# Reading a minibinder's interface with a polyketide cyclase

The target is a polyketide cyclase from Actinomycetes: MGVTDDEVASHYPCDDIVPVPVLQAWRGVTVRCTPEGLWPWVGQIRLAPYSYDCIDNLGRRSPQERRALPEPAVGQHFSTAATRRLGRILSVSPAEQLTGRIAGAVISYVLVSNGDVTRLLMKVVTATGRWLAPLISVGDLVMARRQLLNLKGLAESNA

The starting minibinder is: HGLSEEAYQAIYDSAETALKSNGFKETSDVFQFPLEGKDFSIRIIYHRDEKGRSTLKLEVRLLN

Computed backbone of the complex, before any changes:
């Protein structure tokens, strides 16, 4: 769990949207499946946060089964938390990346094939204010990490 | 030259509390943000063994 220096140095779609960010954060997990096997689960972020449901979903359960959803598309809501649709999808490359904005941030999920596994990378950038950057970073550390681990578990269970 | 002792300790304590409280075993995530007029890159390296003993290290690098 975590990111390499090469992954930090890589280009992410969110960098094109927020070229001079105030905050940047990188996370990553290795998922034992193909990018095509992982991609539908990344797209299900549109239905639920997949982080800590008791904290950011008012106790509602993020779906544990694959749902029949249309492909992610620009303009759709980026996520749903506690029945509220949040954010907007800004860019999609199927099985390669999903990028959206939410709550003043732009987030890219990038899927990179590495042999028989896939690296699921997440980069967050913000362009607004120097508000609580250290505190936001700690909170985002926990929620983003849980989200990636939950998506990893679901994708691997259905590989 | 870089991060003040107080800022370092605040980030360290907050990260340690969050990572221990949520049962994470291992992370190596990177954050970059401005603080005190400088841009920092901070890698948070956390490991907790099966006995519950944990180590946390902040690798701080000044970007400008």
């Amino acid at each position: 769990m975590g990111v390499t220096d090469d992954e930090v140095a890589s280009h992410y779609p969110c960098d094109d949207i927020v070229p001079v960010p105030v905050l940047q954060a990188w996370r990553g997990v290795t998922v034992r499946c193909t990018p095509e096997g992982l991609w539908p689960w990344v797209g299900q972020i549109r239905l639920a946060p997949y982080s800590y449901d008791c904290i950011d979903n008012l106790g509602r359960r993020s779906p544990q089964e694959r749902r029949a959803l249309p492909e992610p598309a620009v303009g759709q809501h980026f996520s749903t938390a506690a029945t509220r649709r949040l954010g907007r999808i800004l860019s999609v490359s199927p099985a390669e990346q999903l990028t959206g904005r939410i709550a003043g941030a732009v987030i890219s999920y990038v899927l990179v094939s590495n042999g028989d596994v896939t690296r699921l990378l997440m980069k967050v950038v913000t362009a607004t204010g120097r508000w609580l950057a250290p505190l936001i970073s700690v909170g985002d550390l926990v929620m983003a990490r849980r989200q990636l681990l939950n998506l990893k578990g679901l994708a691997e269970s259905n590989a | 030259h870089g991060l003040s002792e107080e800022a370092y300790q605040a980030i360290y304590d907050s990260a340690e509390t969050a990572l221990k409280s949520n049962g994470f075993k291992e992370t190596s995530d990177v954050f970059q943000f401005p603080l005190e007029g400088k841009d920092f890159s901070i890698r948070i390296i956390y490991h907790r063994d099966e006995k519950g003993r944990s180590t946390l290290k902040l690798e701080v690098r000044l970007l400008n």

Every structure and change in binding described here is a computational prediction, unconfirmed by measurement.

## Along the binder's strands

How does R to M at position 43 affect the favourability of binding? It is predicted to go down. On the binder's second strand, R43 forms a salt bridge with target D5 and a hydrogen bond to the backbone of V3. Methionine's side chain can do neither, which may be why the mutant cannot be placed reliably. The starting design remains the reference, the best so far.

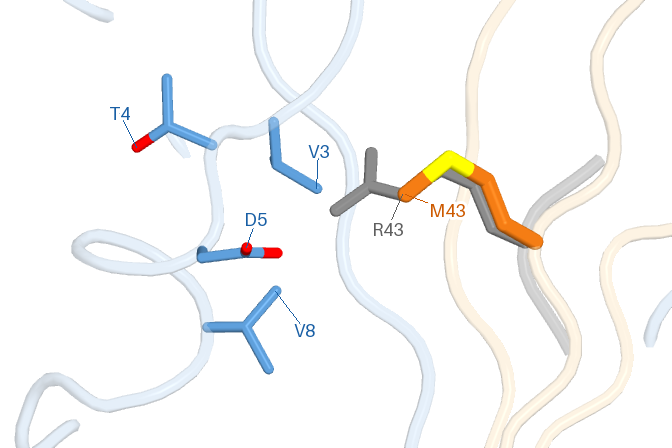
R to M at binder position 43, with the old side chain gray, the new one orange, and target V3, T4, D5 and V8 blue. In every panel, a dashed line is a polar contact in that particular model; some don't hold up in repeat predictions, and the text doesn't count them.

Is T to E at position 27 worth ordering? Predicted binding drops sharply, so probably not. The binder's first-strand T27 hydrogen-bonds to target R145. Glutamate looks like a natural partner for arginine, yet no convincing complex emerges. Its charge may sit badly beside the target's hydrophobic L141.

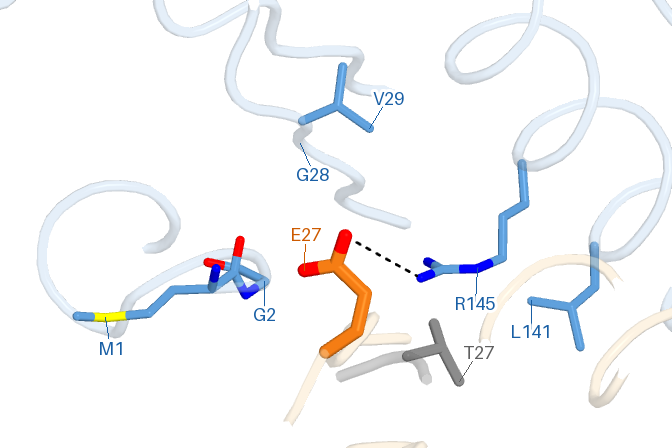
T to E at position 27, near target M1, L141 and R145.

Would P to D at position 34 make binding worse or better? Neither, by prediction. The binder's first-strand proline rests against target V22, while aspartate makes a backbone hydrogen bond with that residue. The trade appears roughly even, and proline stays.

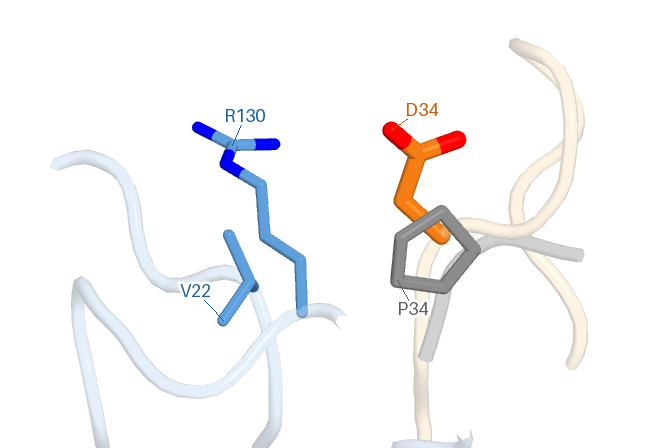
P to D at position 34, with target V22 and R130.

Would T to F at position 27 compromise the binder's hold? Unlikely; the modelled hold tightens. The hydrogen bond to target R145 gives way to a ring lying against L141, V142 and R145, suggesting that this patch rewards nonpolar coverage. Elsewhere, binder D29 gains a hydrogen bond to the target's V3 backbone, and binder L19 leaves target L141. This mutant becomes the reference.

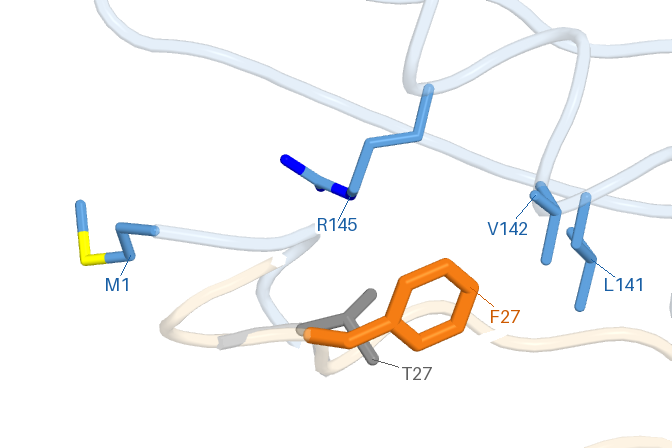
T to F at position 27, beside target L141, V142 and R145.

What does F to I at position 31 do to the favourability of binding? The prediction is essentially unchanged. Isoleucine keeps this first-strand position's contacts with target A25, S137 and L141 and adds L23, so an aromatic ring seems dispensable. The reference keeps F31.

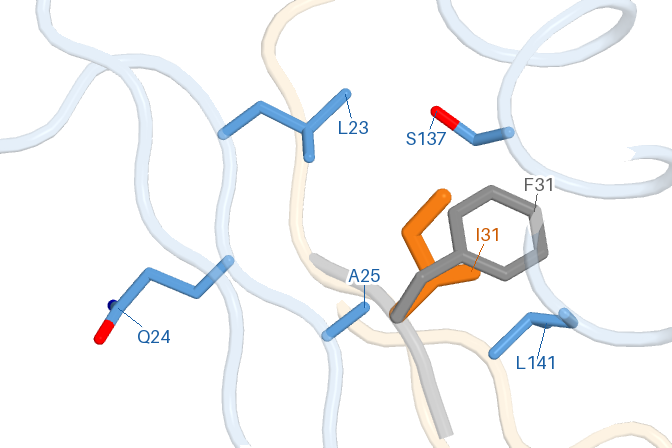
F to I at position 31, among target L23, A25, S137 and L141.

## The first helix's end, the loop and the first strand

Does a mutant with N to A at position 22 bind better or worse than the reference? Better; predicted binding improves. On the binder's first helix, N22 hydrogen-bonds to target Y52 and touches both Y52 and V142. Alanine makes only a backbone hydrogen bond to Y52, but binder E26 gains hydrogen bonds with target M1 and R145. Perhaps the smaller residue lets the neighbouring stretch settle. A22 joins F27 in the reference.

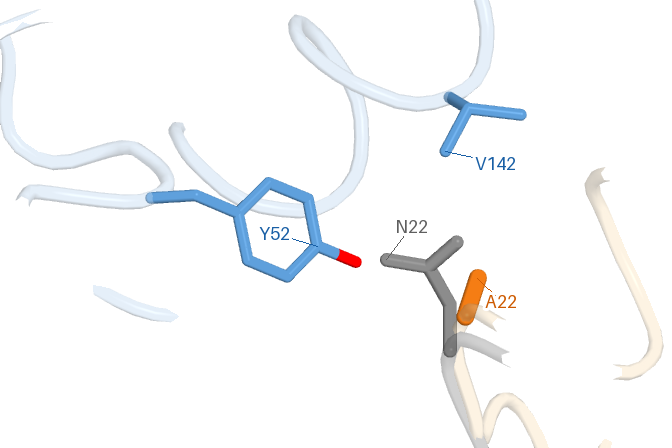
N to A at position 22, beside target Y52 and V142.

Suppose we make F to I at position 24: worse or better? Worse, the prediction says. From the binder's loop, F24 spans target V142, R145, R146 and L149, whereas isoleucine reaches only R145. New packing by the binder's helix apparently cannot make up for the missing ring, and F24 stays.

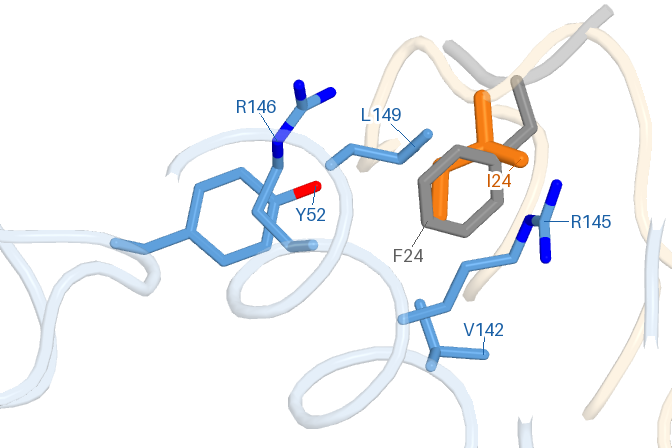
F to I at position 24, with target V142, R145, R146 and L149.

Is F to W at position 31 likely to loosen the binder's grip? Yes, a large loss is expected. Binder F31 fits among target A25, S137, V138 and L141, and with tryptophan there is no dependable bound structure. The larger double ring probably overfills the space.

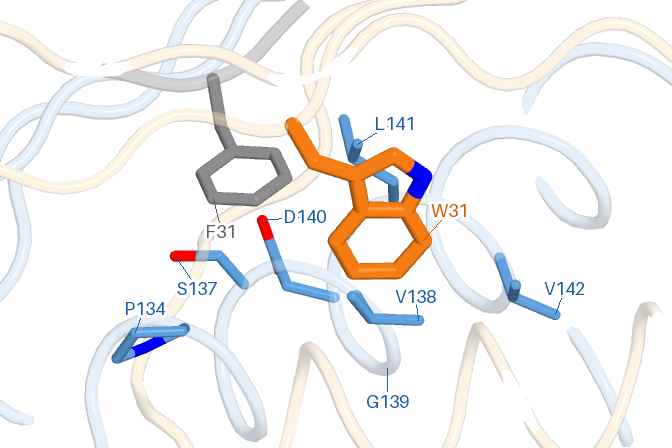
F to W at position 31, overlaid on the reference pose near target S137, V138 and L141.

How does the favourability of binding respond to F to D at position 24? It is computed to fall steeply. Aspartate forms a salt bridge with target R146 but gives up all the ring's packing, and binder I11 and L35 lose touch with target P134. A charge pair seems a poor substitute for broad nonpolar contact.

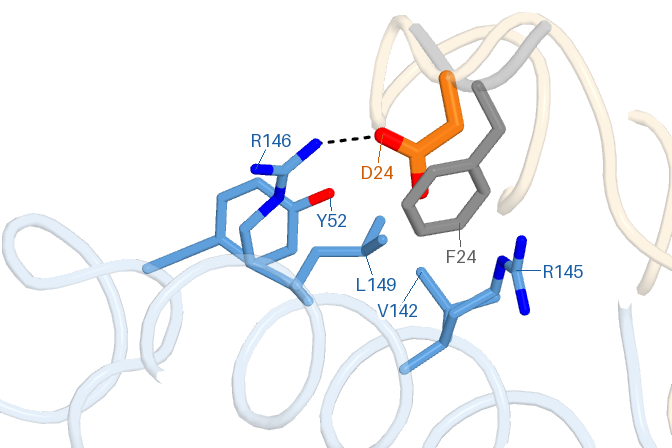
F to D at position 24, facing target V142, R145, R146 and L149.

Would F to M at position 33 be a better or worse choice to order? Better, with stronger predicted binding. In the reference, the first strand's F33 touches only target P134. Methionine reaches L23, L132 and A133 as well, plausibly because a flexible chain follows this surface more closely than a rigid ring. Binder I44 also picks up target V138, and M33 is carried forward.

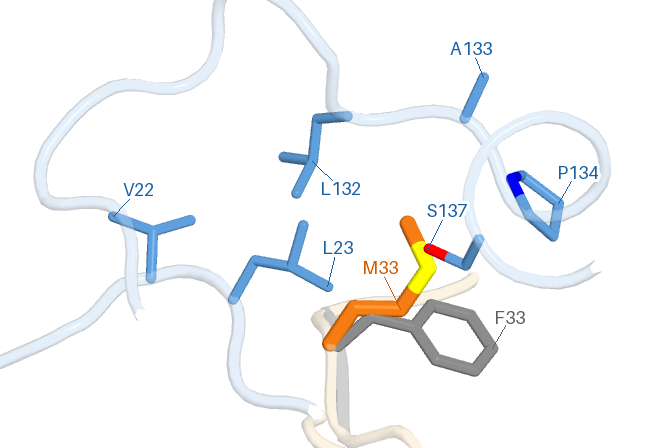
F to M at position 33, among target L23, L132, A133 and P134.

Hypothetically, would F to M at position 31 hurt or help? Neither; modelled binding is about the same. Methionine retains target A25 and S137 and exchanges L141 for V138, with mixed gains and losses elsewhere. Like isoleucine, it seems an adequate hydrophobic filler, but F31 remains.

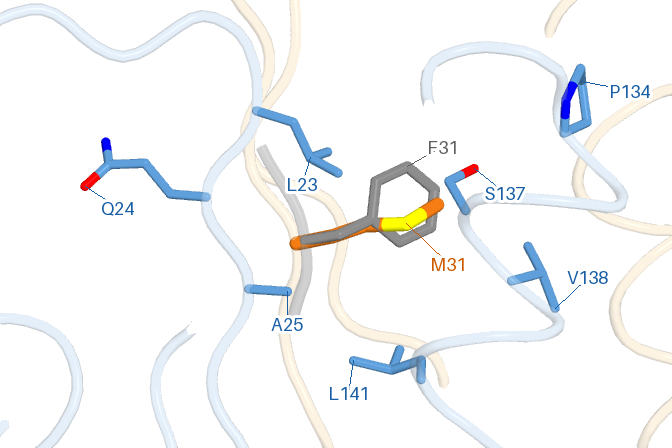
F to M at position 31, with target A25, S137, V138 and L141.

Would L to I at position 35 weaken the hold? Unlikely; it is expected to stay about level. Both isomers lean on target P134 from the binder's first strand. Binder A22 loses its hydrogen bond to target Y52 at no evident cost, and the reference keeps L35.

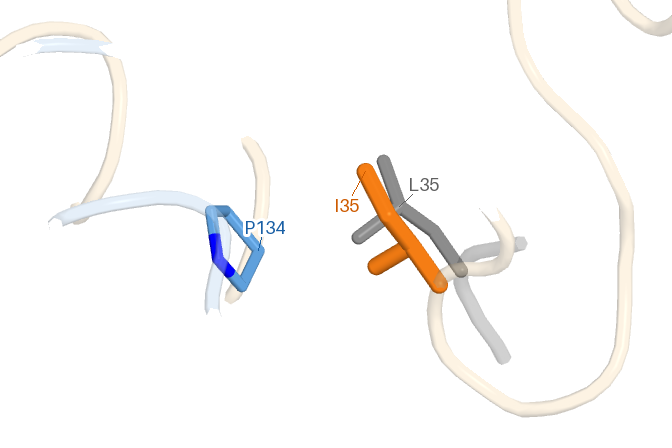
L to I at position 35, next to target P134.

## Facing the target's N-terminus and the helix around V138

How is the favourability of binding affected by R to F at position 43? It drops a long way in the prediction. Binder R43 lies against target V3, bonds to its backbone and pairs with D5. Phenylalanine offers bulk without those polar interactions, a likely reason the mutant finds no clear docking position.

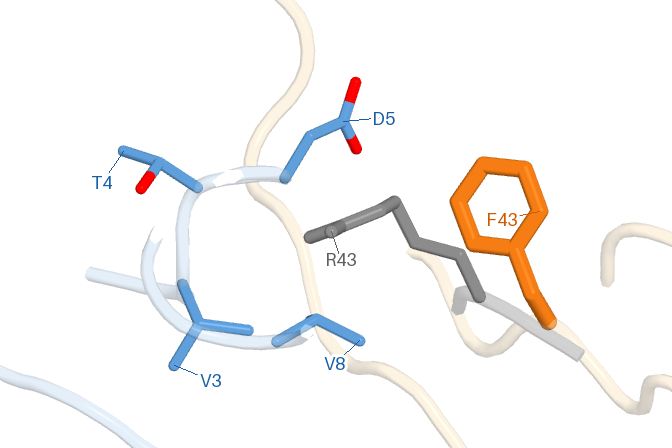
R to F at position 43, near target V3 and D5.

Does Y in place of F at position 31 improve on the reference? No, predicted binding is far worse, and the mutant's placement is uncertain. Tyrosine adds just a hydroxyl to the ring that contacts target A25, S137 and L141. That group may lack room or a hydrogen-bonding partner in this snug site.

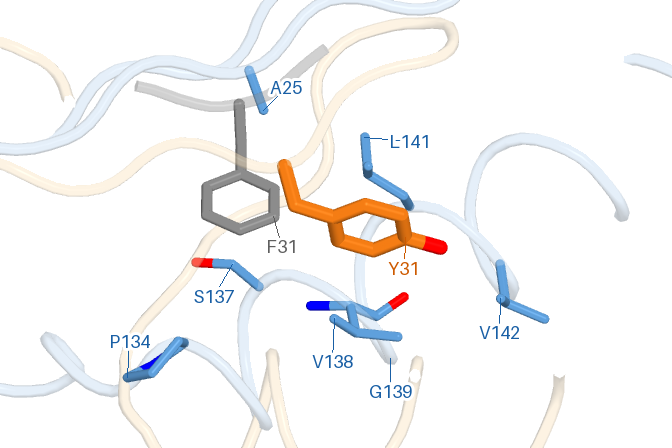
F to Y at position 31, overlaid on the reference pose among target A25, S137, V138 and L141.

Would I to W at position 44 leave the binder worse or better off? Much worse, as modelled. The second strand's I44 touches target V138, while tryptophan meets L141 instead. Binder F27 loses target V142, and binder A22 and E26 lose hydrogen bonds, so the added bulk may push the interface out of alignment.

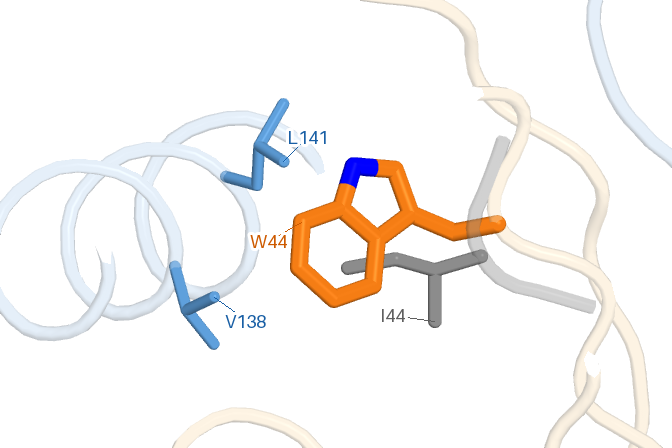
I to W at position 44, beside target V138 and L141.

Could R to Q at position 43 compromise the hold? Yes, the predicted damage is severe. Glutamine can donate hydrogen bonds, but here it only grazes target V3, and the salt bridge to D5 is gone. Polarity apparently falls short without arginine's reach and charge.

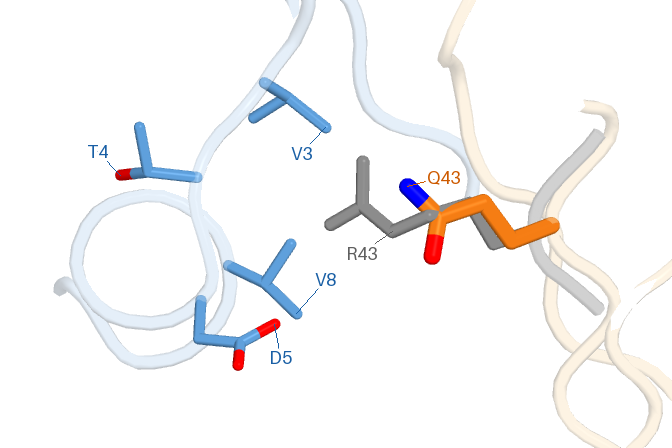
R to Q at position 43, with target V3, T4 and D5.

What happens to the favourability of binding with A to V at position 15? It is predicted to fall sharply. On the binder's first helix, A15 just brushes target V138. Valine contacts target L141, while binder I11 and S14 come away from target P134 and L135. Alanine's small size may be what lets the helices sit close.

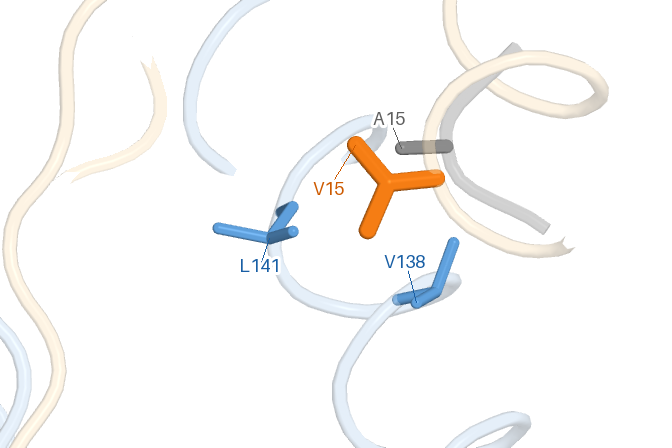
A to V at position 15, facing target V138 and L141.

Is M to G at position 33 a mutant to order? Not on this prediction, which has it binding far worse. Glycine removes the side chain that touches target L23, L132, A133 and P134, and it may also loosen the strand. No trustworthy bound arrangement results.

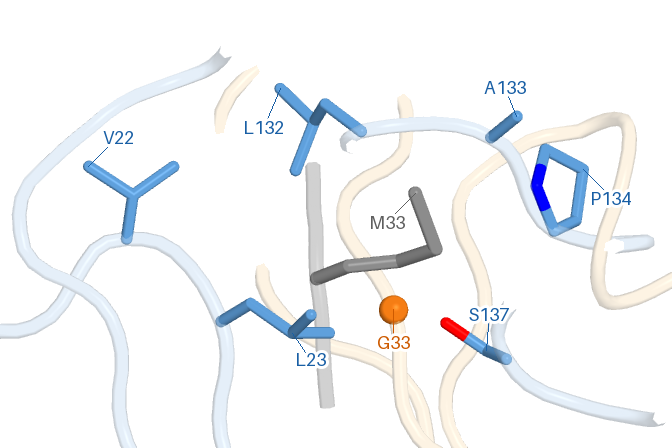
M to G at position 33, overlaid on the reference pose near target L23, L132, A133 and P134.

Would R to V at position 43 make binding worse or better? Far worse, by computation. Short, nonpolar valine has no consistent contact with the target. Binder E26, S28 and D29 also lose hydrogen bonds to the backbone of target M1 and V3, suggesting that arginine helps secure that whole end of the target. The reference is unchanged.

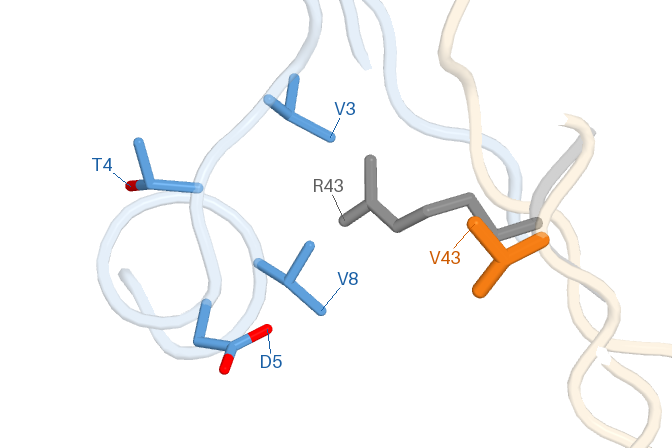
R to V at position 43, near target V3, D5 and V8.

## What this target wants

The best design overall is: HGLSEEAYQAIYDSAETALKSAGFKEFSDVFQMPLEGKDFSIRIIYHRDEKGRSTLKLEVRLLN

It carries T to F at position 27, N to A at position 22 and F to M at position 33, and is predicted to bind far better than the start, with a confidently modelled interface.

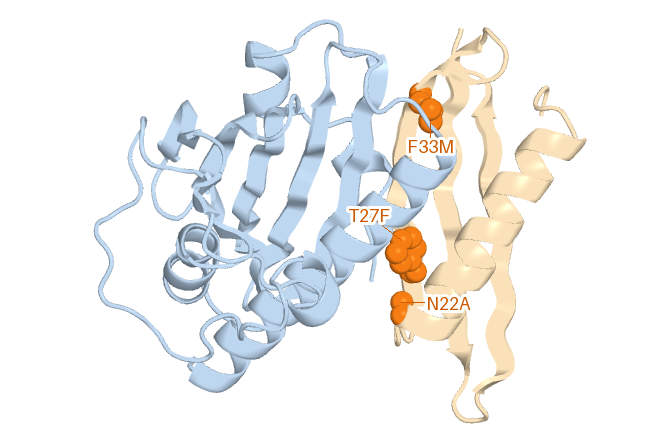
The final complex, with the target pale blue, the binder pale orange and the mutated side chains as orange spheres.

The predictions favour a first strand that pairs with the target's backbone, joining binder S28, V30 and Q32 to target V3, W26 and Q24. Alongside it, they favour arginine at binder position 43 to engage target V3 and D5. Methionine, phenylalanine, glutamine and valine all fare worse there.

The other main preferences are hydrophobic. Phenylalanines at binder positions 24 and 27 cover the target helix around V142 and R145, and methionine at 33 fits the surface from target L132 to P134. Binder position 31 accepts phenylalanine, isoleucine or methionine, while alanine is favoured over the larger residues tried at 15 and 22.

The predictions argue against tryptophan or tyrosine at binder position 31, tryptophan at 44 and glycine at 33. They also disfavour aspartate at 24 and glutamate at 27, however inviting the target's nearby arginines look.